# Editing a nanobody against a Flavobacteriaceae monooxygenase

The target, an antibiotic biosynthesis monooxygenase: MKHVFVPYKVKPDAVETVKVIIGKFISEIKKNEPGTLFYRSFQEEDNPTSFVHIMAFSNEEAENLHKQSGYCRGFTDVLYPLCTVMPKPVSYLEIN

The starting nanobody: QVQLVESGGGLVQAGDSLRVSCAGSGFTFSSSILGWFRQAPGKEREFVASILPSGSTHYADSVRGRFTISRDNAESMMYLQMNSLKPEDTAVYYCAALDLSSSGSSLGGFILYWGQGTQVTVSS

This is the structural model for those sequences.
Amino acid sequence: MKHVFVPYKVKPDAVETVKVIIGKFISEIKKNEPGTLFYRSFQEEDNPTSFVHIMAFSNEEAENLHKQSGYCRGFTDVLYPLCTVMPKPVSYLEIN
Amino acid sequence: QVQLVESGGGLVQAGDSLRVSCAGSGFTFSSSILGWFRQAPGKEREFVASILPSGSTHYADSVRGRFTISRDNAESMMYLQMNSLKPEDTAVYYCAALDLSSSGSSLGGFILYWGQGTQVTVSS
């Protein structure tokens, strides 16, 4: 199981657009990625331009399918010009 | 086939107004995020304005207060009203669309469709 956190920040006037494209992106993941165990997006309560995506993949193959999808490429192509702090994926090991 | 066709560009004097238009076909216009981008010679294409299906609008700081984006879903048209034009606004203006109703086929639901551009030239 692969856990990934992706924090980023967006331009203030892009917040509503970013929330709309996040919804579209999550919809595509739910349709196409049975190996993505969950994908959740959060906006900071007191800093509305700050976002984090939290996700888990069943294995490396599932993660690669997600990263190589057309809608993932499309999402990053739309998102990145709107960012003030670029997304930086970080992989984590779960502690139990 | 998706098509976006810009029109209404031209040569104007600083301080003038100009309206450019974009006709869309081959996608679900009413459920699309629509936008205007521009590219000046030797520069990267930059964001100008966008309008959501809800009608909510967003502008680059350099054009806020001078430019107005609008849409007519019934006619599948998007507009950019450009007032108080400056020489710095000289660029090729491109319309763009992201159809939120599309699915994750090989073209994906996150493909920005682009028009061919219309030239706007503002002389001092």
């Amino acid at each position: 199981m692969k856990h990934v956190f992706v924090p980023y920040k967006v331009k203030p006037d892009a917040v509503e657009t970013v929330k709309v494209i996040i919804g579209k992106f999550i919809s595509e993941i739910k349709k196409n990625e049975p190996g993505t165990l969950f994908y959740r997006s959060f906006q900071e309560e007191d800093n509305p331009t700050s976002f984090v995506h939290i996700m888990a993949f069943s294995n490396e193959e599932a993660e690669n399918l997600h990263k190589q999808s057309g809608y993932c490429r499309g999402f990053t192509d739309v998102l990145y010009p709107l960012c003030t702090v670029m997304p930086k994926p970080v992989s984590y090991l779960e502690i139990n | 086939q998706v098509q976006l066709v810009e029109s209404g560009g031209g040569l104007v004097q600083a301080g003038d107004s100009l309206r450019v238009s974009c006709a869309g076909s081959g996608f679900t216009f009413s459920s699309s995020i629509l936008g205007w981008f521009r590219q000046a010679p030797g520069k990267e294409r930059e964001f100008v304005a966008s309008i959501l299906p809800s009608g909510s609008t967003h502008y680059a700081d350099s054009v806020r207060g001078r430019f107005t984006i609008s849409r007519d879903n019934a006619e599948s048209m998007m507009y950019l009203q450009m007032n108080s034009l400056k020489p710095e606004d000289t660029a090729v203006y491109y319309c763009a669309a992201l159809d939120l109703s599309s699915s994750g086929s090989s073209l994906g639901g996150f493909i920005l469709y682009w028009g061919q551009g219309t030239q706007v030239t503002v002389s001092s």

The site is mostly helical, spanning target residues Lys11 to Lys31 and Tyr71 to Leu82. It mixes hydrophobic side chains, such as Val20, Ile21, Phe75 and Val78, with charged ones, such as Asp13, Lys24 and Glu28. Numbering runs sequentially along each chain, not by an antibody scheme.

All structures are computed, and each effect comes from comparing predicted interfaces, not from measurement.

## Asp99Tyr/Ser103Gln/Gly109Tyr

Problem: In the binder's CDR3, Asp99 and Gly109 graze target Lys24, while Ser103 grazes target Glu28 and Lys31. What do three larger side chains do?

Solution: They are expected to hurt, and the variant cannot be placed reliably. Crowding of the loop is plausible, but no edit can be singled out.

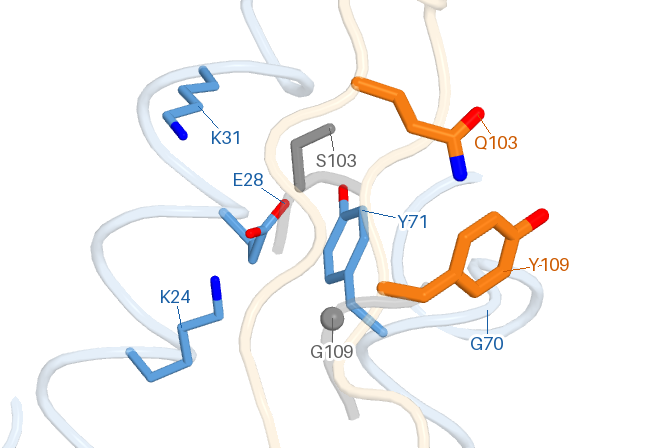
Gly109Tyr and Ser103Gln on the earlier pose, with old side chains gray, new ones orange, and target Lys24, Glu28, Lys31 and Tyr71 blue. Only one of the repeated predictions is pictured each time, with dashes for its possible hydrogen bonds; some don't hold up in repeat predictions, and the text doesn't count them.

## Phe110Ile

Problem: Binder Phe110, in CDR3, nestles among target Ile21, Lys24, Phe25, Tyr71, Gly74 and Phe75. How does isoleucine compare?

Solution: The edit is expected to hurt. No dependable binding mode emerges, perhaps because a smaller, branched side chain cannot fill the ring's space.

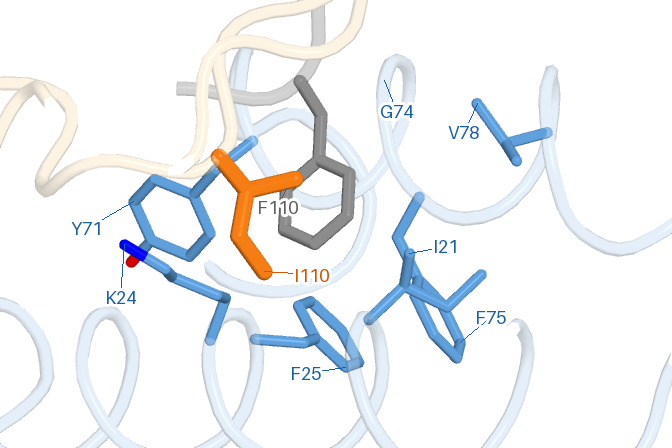
Phe110Ile with target Ile21, Phe25, Tyr71 and Phe75.

## His58Tyr

Problem: Binder His58, in CDR2, rests against target Glu16. What happens with tyrosine?

Solution: Tyrosine is expected to help, and this variant becomes the best design so far. Tyr58 lies against target Asp13, while binder Leu100 loses contact with target Val20. The hydroxyl-bearing side chain may suit this polar edge better.

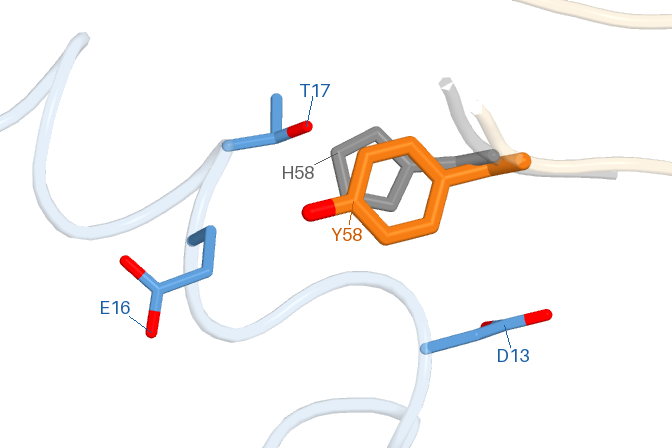
His58Tyr with target Asp13, Glu16 and Thr17.

## Phe110Met

Problem: Binder Phe110 now touches target Val78 as well as its earlier partners. Can methionine take its place?

Solution: Methionine is expected to hurt, leaving the binder's placement uncertain. It is hydrophobic and flexible, so the pocket probably asks for shape as well as greasiness.

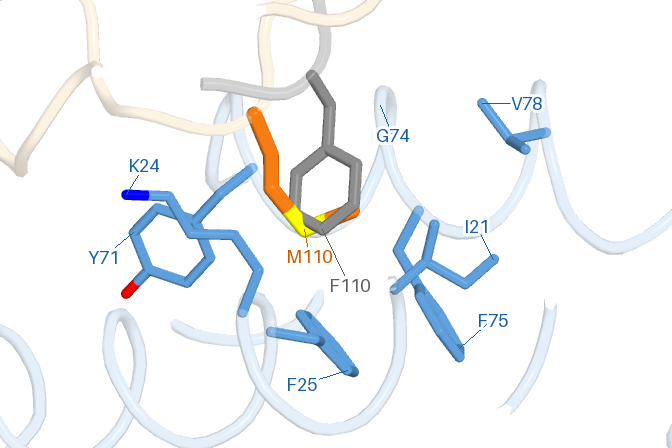
Phe110Met with target Ile21, Tyr71, Phe75 and Val78.

## Tyr58Ser

Problem: Binder Tyr58 leans on target Asp13. What follows from keeping a hydroxyl but removing the ring?

Solution: Little change is expected, and Tyr58 stays. Serine still meets Asp13, binder Leu100 regains target Val20, and binder Leu98 loses target Val78. The ring therefore seems dispensable here.

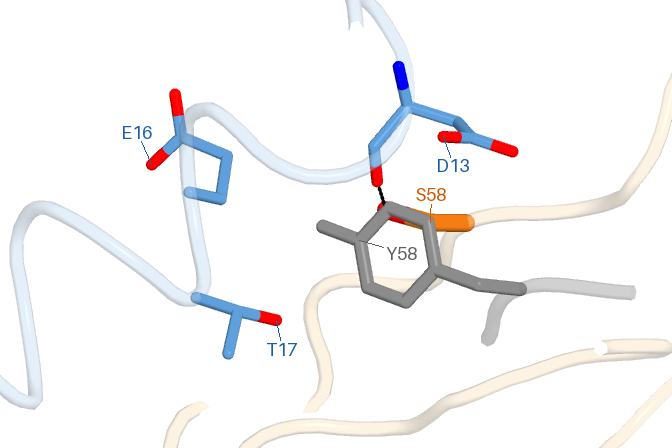
Tyr58Ser with target Asp13, Glu16 and Thr17.

## Leu100Asp/Gly108Arg/Phe110Leu

Problem: Binder Leu100 lies against target Lys24, with a backbone hydrogen bond to it. Binder Gly108 skims target Lys24, Glu28 and Tyr71, and Phe110 fills its pocket. How do two charges and a leucine fare in CDR3?

Solution: Together they are expected to hurt badly, and no convincing complex forms. Lost hydrophobic surface could contribute, as could arginine crowding the loop.

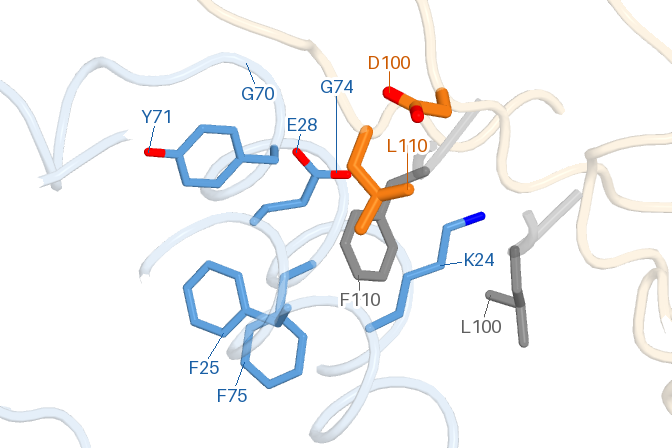
Phe110Leu and Leu100Asp with target Lys24, Glu28, Tyr71 and Phe75.

## Ile33Val/Tyr58Lys/Ser101Ala

Problem: Binder Ile33, in CDR1, contacts target Val20, Tyr58 meets target Asp13, and Ser101 brushes target Lys24. What comes of trimming two side chains and putting lysine near an acid?

Solution: This set is expected to hurt greatly. The binder has no reliable position, so any charge attraction apparently fails to make up for what is lost.

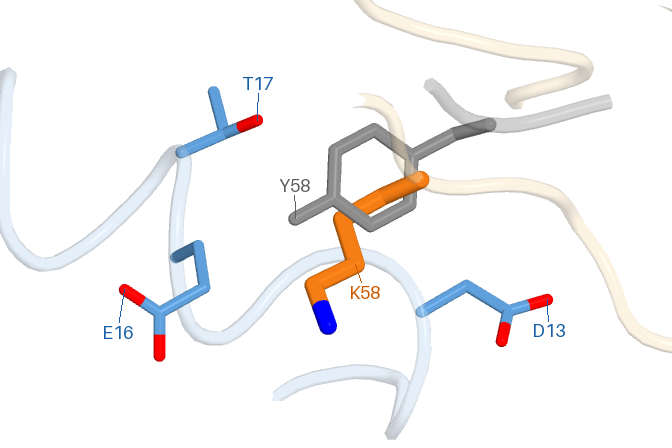
Tyr58Lys with target Asp13, Glu16 and Thr17.

## Tyr58Phe/Leu100Phe/Leu107Ile

Problem: Binder Tyr58 touches target Asp13, Leu100 touches target Lys24, and Leu107 covers target Gly70 and Gly74. What do these fairly conservative swaps do?

Solution: They are expected to hurt severely, with no trustworthy arrangement of the chains. The missing hydroxyl or the reshaped CDR3 side chains might be responsible.

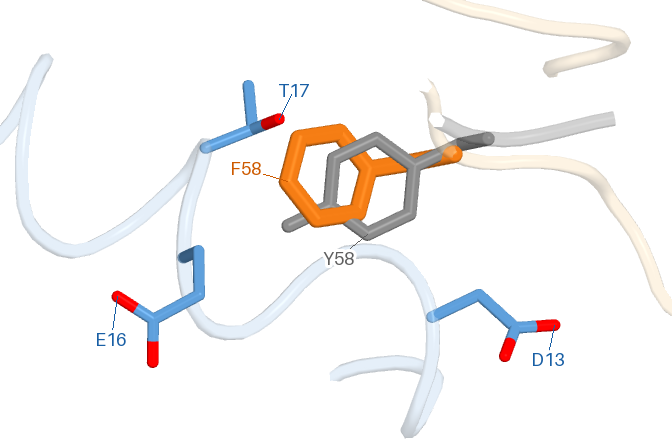
Tyr58Phe with target Asp13, Glu16 and Thr17.

## Ser101Asp

Problem: Binder Ser101, in CDR3, only just reaches target Lys24. Does a negative charge here matter?

Solution: The edit is expected to be roughly neutral and is not kept. Asp101 finds no lasting partner, and binder Ser102 loses its backbone hydrogen bond to Lys24. A nearby opposite charge does not guarantee a salt bridge.

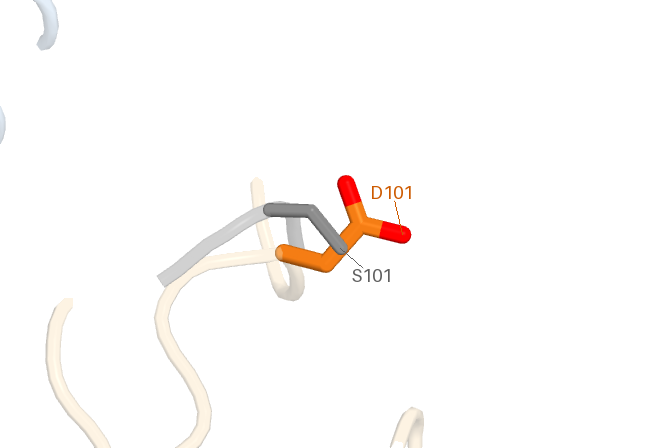
Ser101Asp, with no target residue close enough to draw.

## Leu52Asn/Gly108Met/Phe110Val

Problem: Binder Leu52, in CDR2, touches target Glu16, Gly108 skims target Lys24, Glu28 and Tyr71, and Phe110 occupies its pocket. How do asparagine, methionine and valine compare?

Solution: The combination is expected to hurt substantially, and its docking is unresolved. Valine probably underfills the pocket, though the other edits may share the blame.

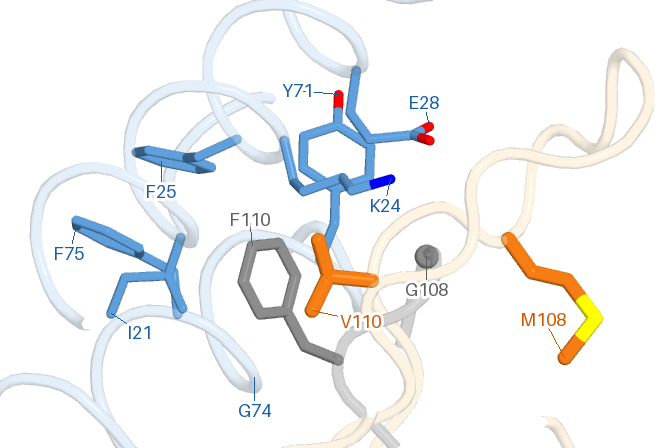
Phe110Val and Gly108Met with target Ile21, Lys24, Glu28 and Tyr71.

## Tyr58Glu/Ser103Thr/Ser106Asn

Problem: Binder Tyr58 meets target Asp13, Ser103 now hydrogen bonds to target Glu28, and Ser106 grazes target Gly70 and Tyr71. What do these polar replacements do?

Solution: They are expected to hurt, giving no clear binding geometry. Glu58 may be repelled by target Asp13 and Glu16, but it is not tested alone.

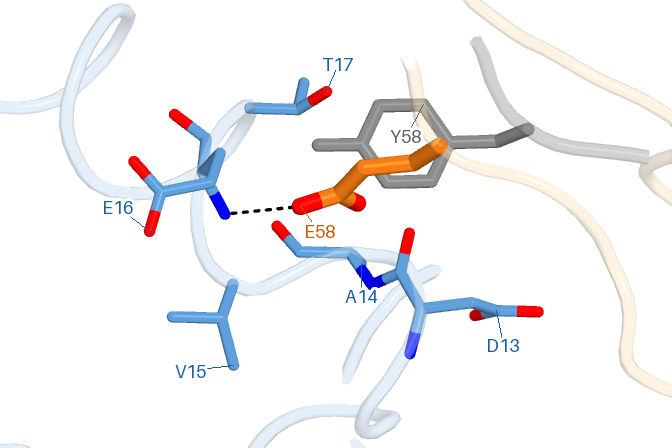
Tyr58Glu with target Asp13, Ala14, Glu16 and Thr17.

## Ile33Val

Problem: Binder Ile33 sits against target Val20. What is the effect of removing just one methyl group?

Solution: Even this small trim is expected to hurt. Val33 only brushes target Thr17 and Val20, and the binder shifts. Its framework residues Phe37 and Phe47 gain target Pro81 and Leu82 respectively, while its Leu98 moves from target Val78 to Ile21. Position 33 seems to need more reach than valine offers.

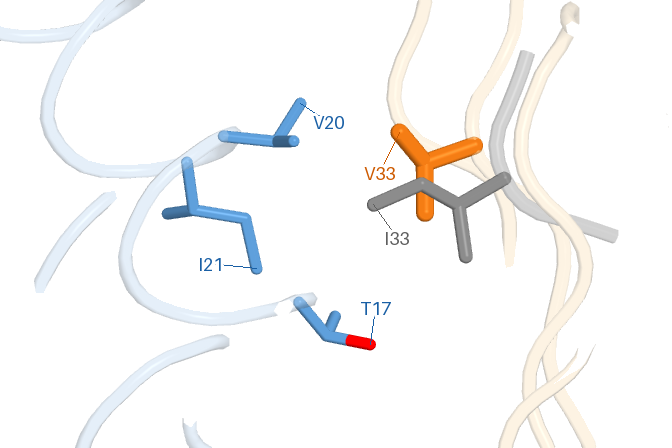
Ile33Val with target Thr17, Val20 and Ile21.

## Leu52Pro/Leu107Ile/Gly108Ala

Problem: Binder Leu52 contacts target Glu16, Leu107 covers target Gly70 and Gly74, and Gly108 skims target Lys24, Glu28 and Tyr71. What happens with proline, isoleucine and alanine?

Solution: These edits are expected to hurt badly, and the complex is poorly defined. Each restricts backbone freedom, which may keep the loops from fitting the helices.

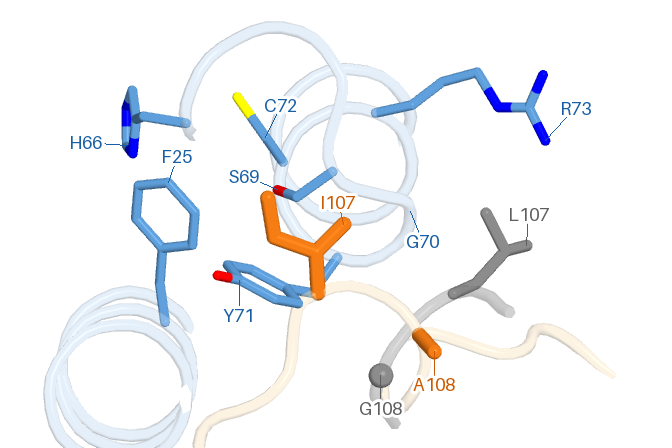
Leu107Ile and Gly108Ala on the earlier pose, with target Phe25, Gly70 and Tyr71.

## Tyr59Asn

Problem: Binder Tyr59, in CDR2, has no consistent contact with the target. Does asparagine make a difference?

Solution: It is expected to hurt. Asn59 grazes target Asp13, binder Tyr58 and Leu100 gain target Ala14 and Val20 respectively, and binder Leu98 loses target Val78. These contacts do not readily explain the result; tyrosine may support the nanobody's own structure.

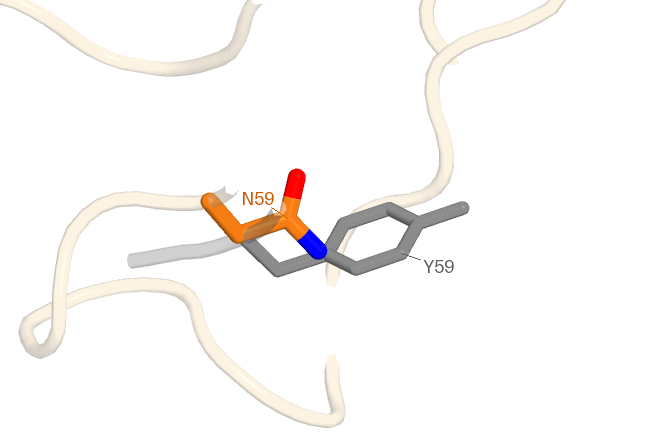
Tyr59Asn, with no target residue near enough to draw.

## Leu98Met/Leu107His/Phe110Ile

Problem: In CDR3, binder Leu98 touches target Val78, Leu107 covers target Gly70 and Gly74, and Phe110 sits in its pocket. How does replacing all three turn out?

Solution: The change is expected to hurt, with no settled placement. Phe110Ile was unfavorable alone in the starting design, so it may account for the loss.

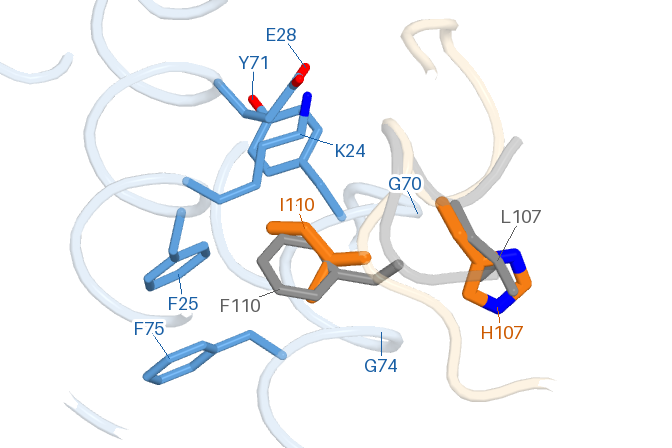
Phe110Ile and Leu107His with target Gly70, Tyr71, Gly74 and Phe75.

## Leu52Ser/Gly108Arg/Phe110Trp

Problem: Binder Leu52 meets target Glu16, Gly108 lies near target Lys24, Glu28 and Tyr71, and Phe110 fills its pocket. What do serine, arginine and a larger ring bring?

Solution: They are expected to hurt greatly, and no credible pose appears. Tryptophan may be too bulky, although every variant that replaces Gly108 also fares very poorly.

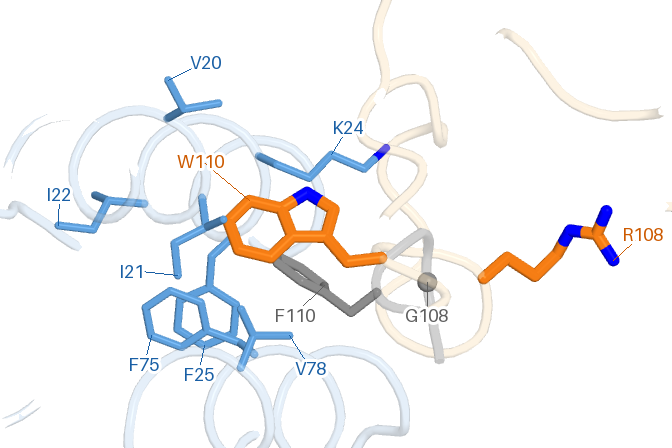
Phe110Trp and Gly108Arg on the earlier pose, with target Ile21, Lys24, Phe25 and Phe75.

## Ile33Leu/Ser54Thr/Leu98Val

Problem: Binder Ile33 touches target Val20, Leu98 touches target Val78, and Ser54, in CDR2, has no regular partner. What follows from these modest changes in shape?

Solution: Together they are expected to help greatly, and all three are kept. The binder shifts so that Leu33 rests on target Val78, which Val98 now only brushes, while Thr54 has no lasting contact. Binder Phe37, Phe47 and Leu52 gain target Asp77, Pro81 and Ala14 respectively. Binder Leu100 and Ser102 lose their backbone hydrogen bonds to target Lys24, and Phe110 loses target Phe25.

A smaller residue at 98 may make room for Leu33 and let the framework settle against the helix, but no variant isolates these edits.

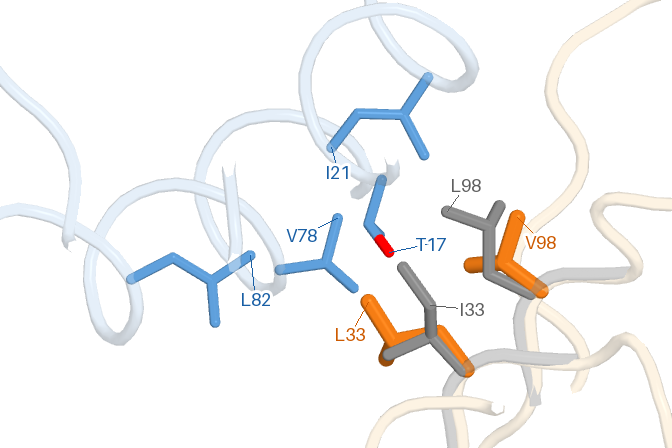
Ile33Leu and Leu98Val, old binder overlaid on new, with target Thr17, Ile21, Val78 and Leu82.

## What this target wants from a binder

The best design overall carries Ile33Leu/Ser54Thr/His58Tyr/Leu98Val and has a confidently modelled interface, predicted to be far better than the starting one.

Its sequence: QVQLVESGGGLVQAGDSLRVSCAGSGFTFSSSLLGWFRQAPGKEREFVASILPTGSTYYADSVRGRFTISRDNAESMMYLQMNSLKPEDTAVYYCAAVDLSSSGSSLGGFILYWGQGTQVTVSS

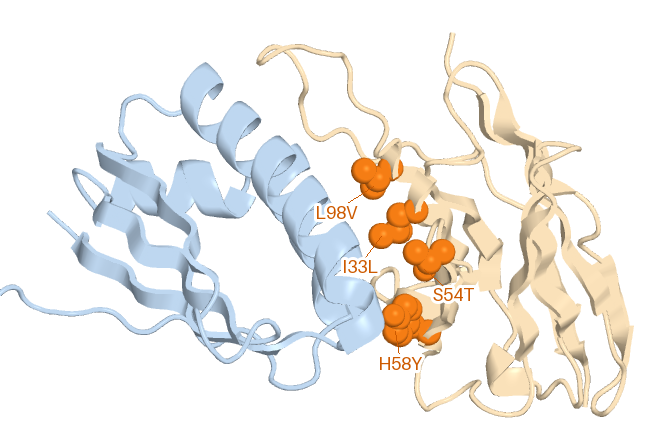
The final complex, with the target pale blue, the binder pale orange and the edited side chains as orange spheres.

The predictions favor phenylalanine at binder position 110, set among target Ile21, Lys24, Tyr71, Gly74, Phe75 and Val78. Binder Leu100 and Leu112 add hydrophobic cover over target Val20, Gly74 and Val78, while the CDR3 backbone hydrogen bonds to target Lys24, Ser27 and Glu28.

At binder position 58 they favor a neutral side chain with a hydroxyl. Serine does about as well as tyrosine where tested, and in the final design Tyr58 and Ser56 both hydrogen bond to target Asp13. They also favor Leu33, Thr54 and Val98 as a set, in a pose where framework Phe37 and Phe47 meet the target and binder Arg45 forms a salt bridge with target Asp77.

The predictions argue against replacing binder Phe110, shortening position 33 to valine or changing Tyr59 to asparagine. Charges at 58 and substitutions at Leu100, Leu107 or Gly108 also look risky, though that evidence comes only from combined edits.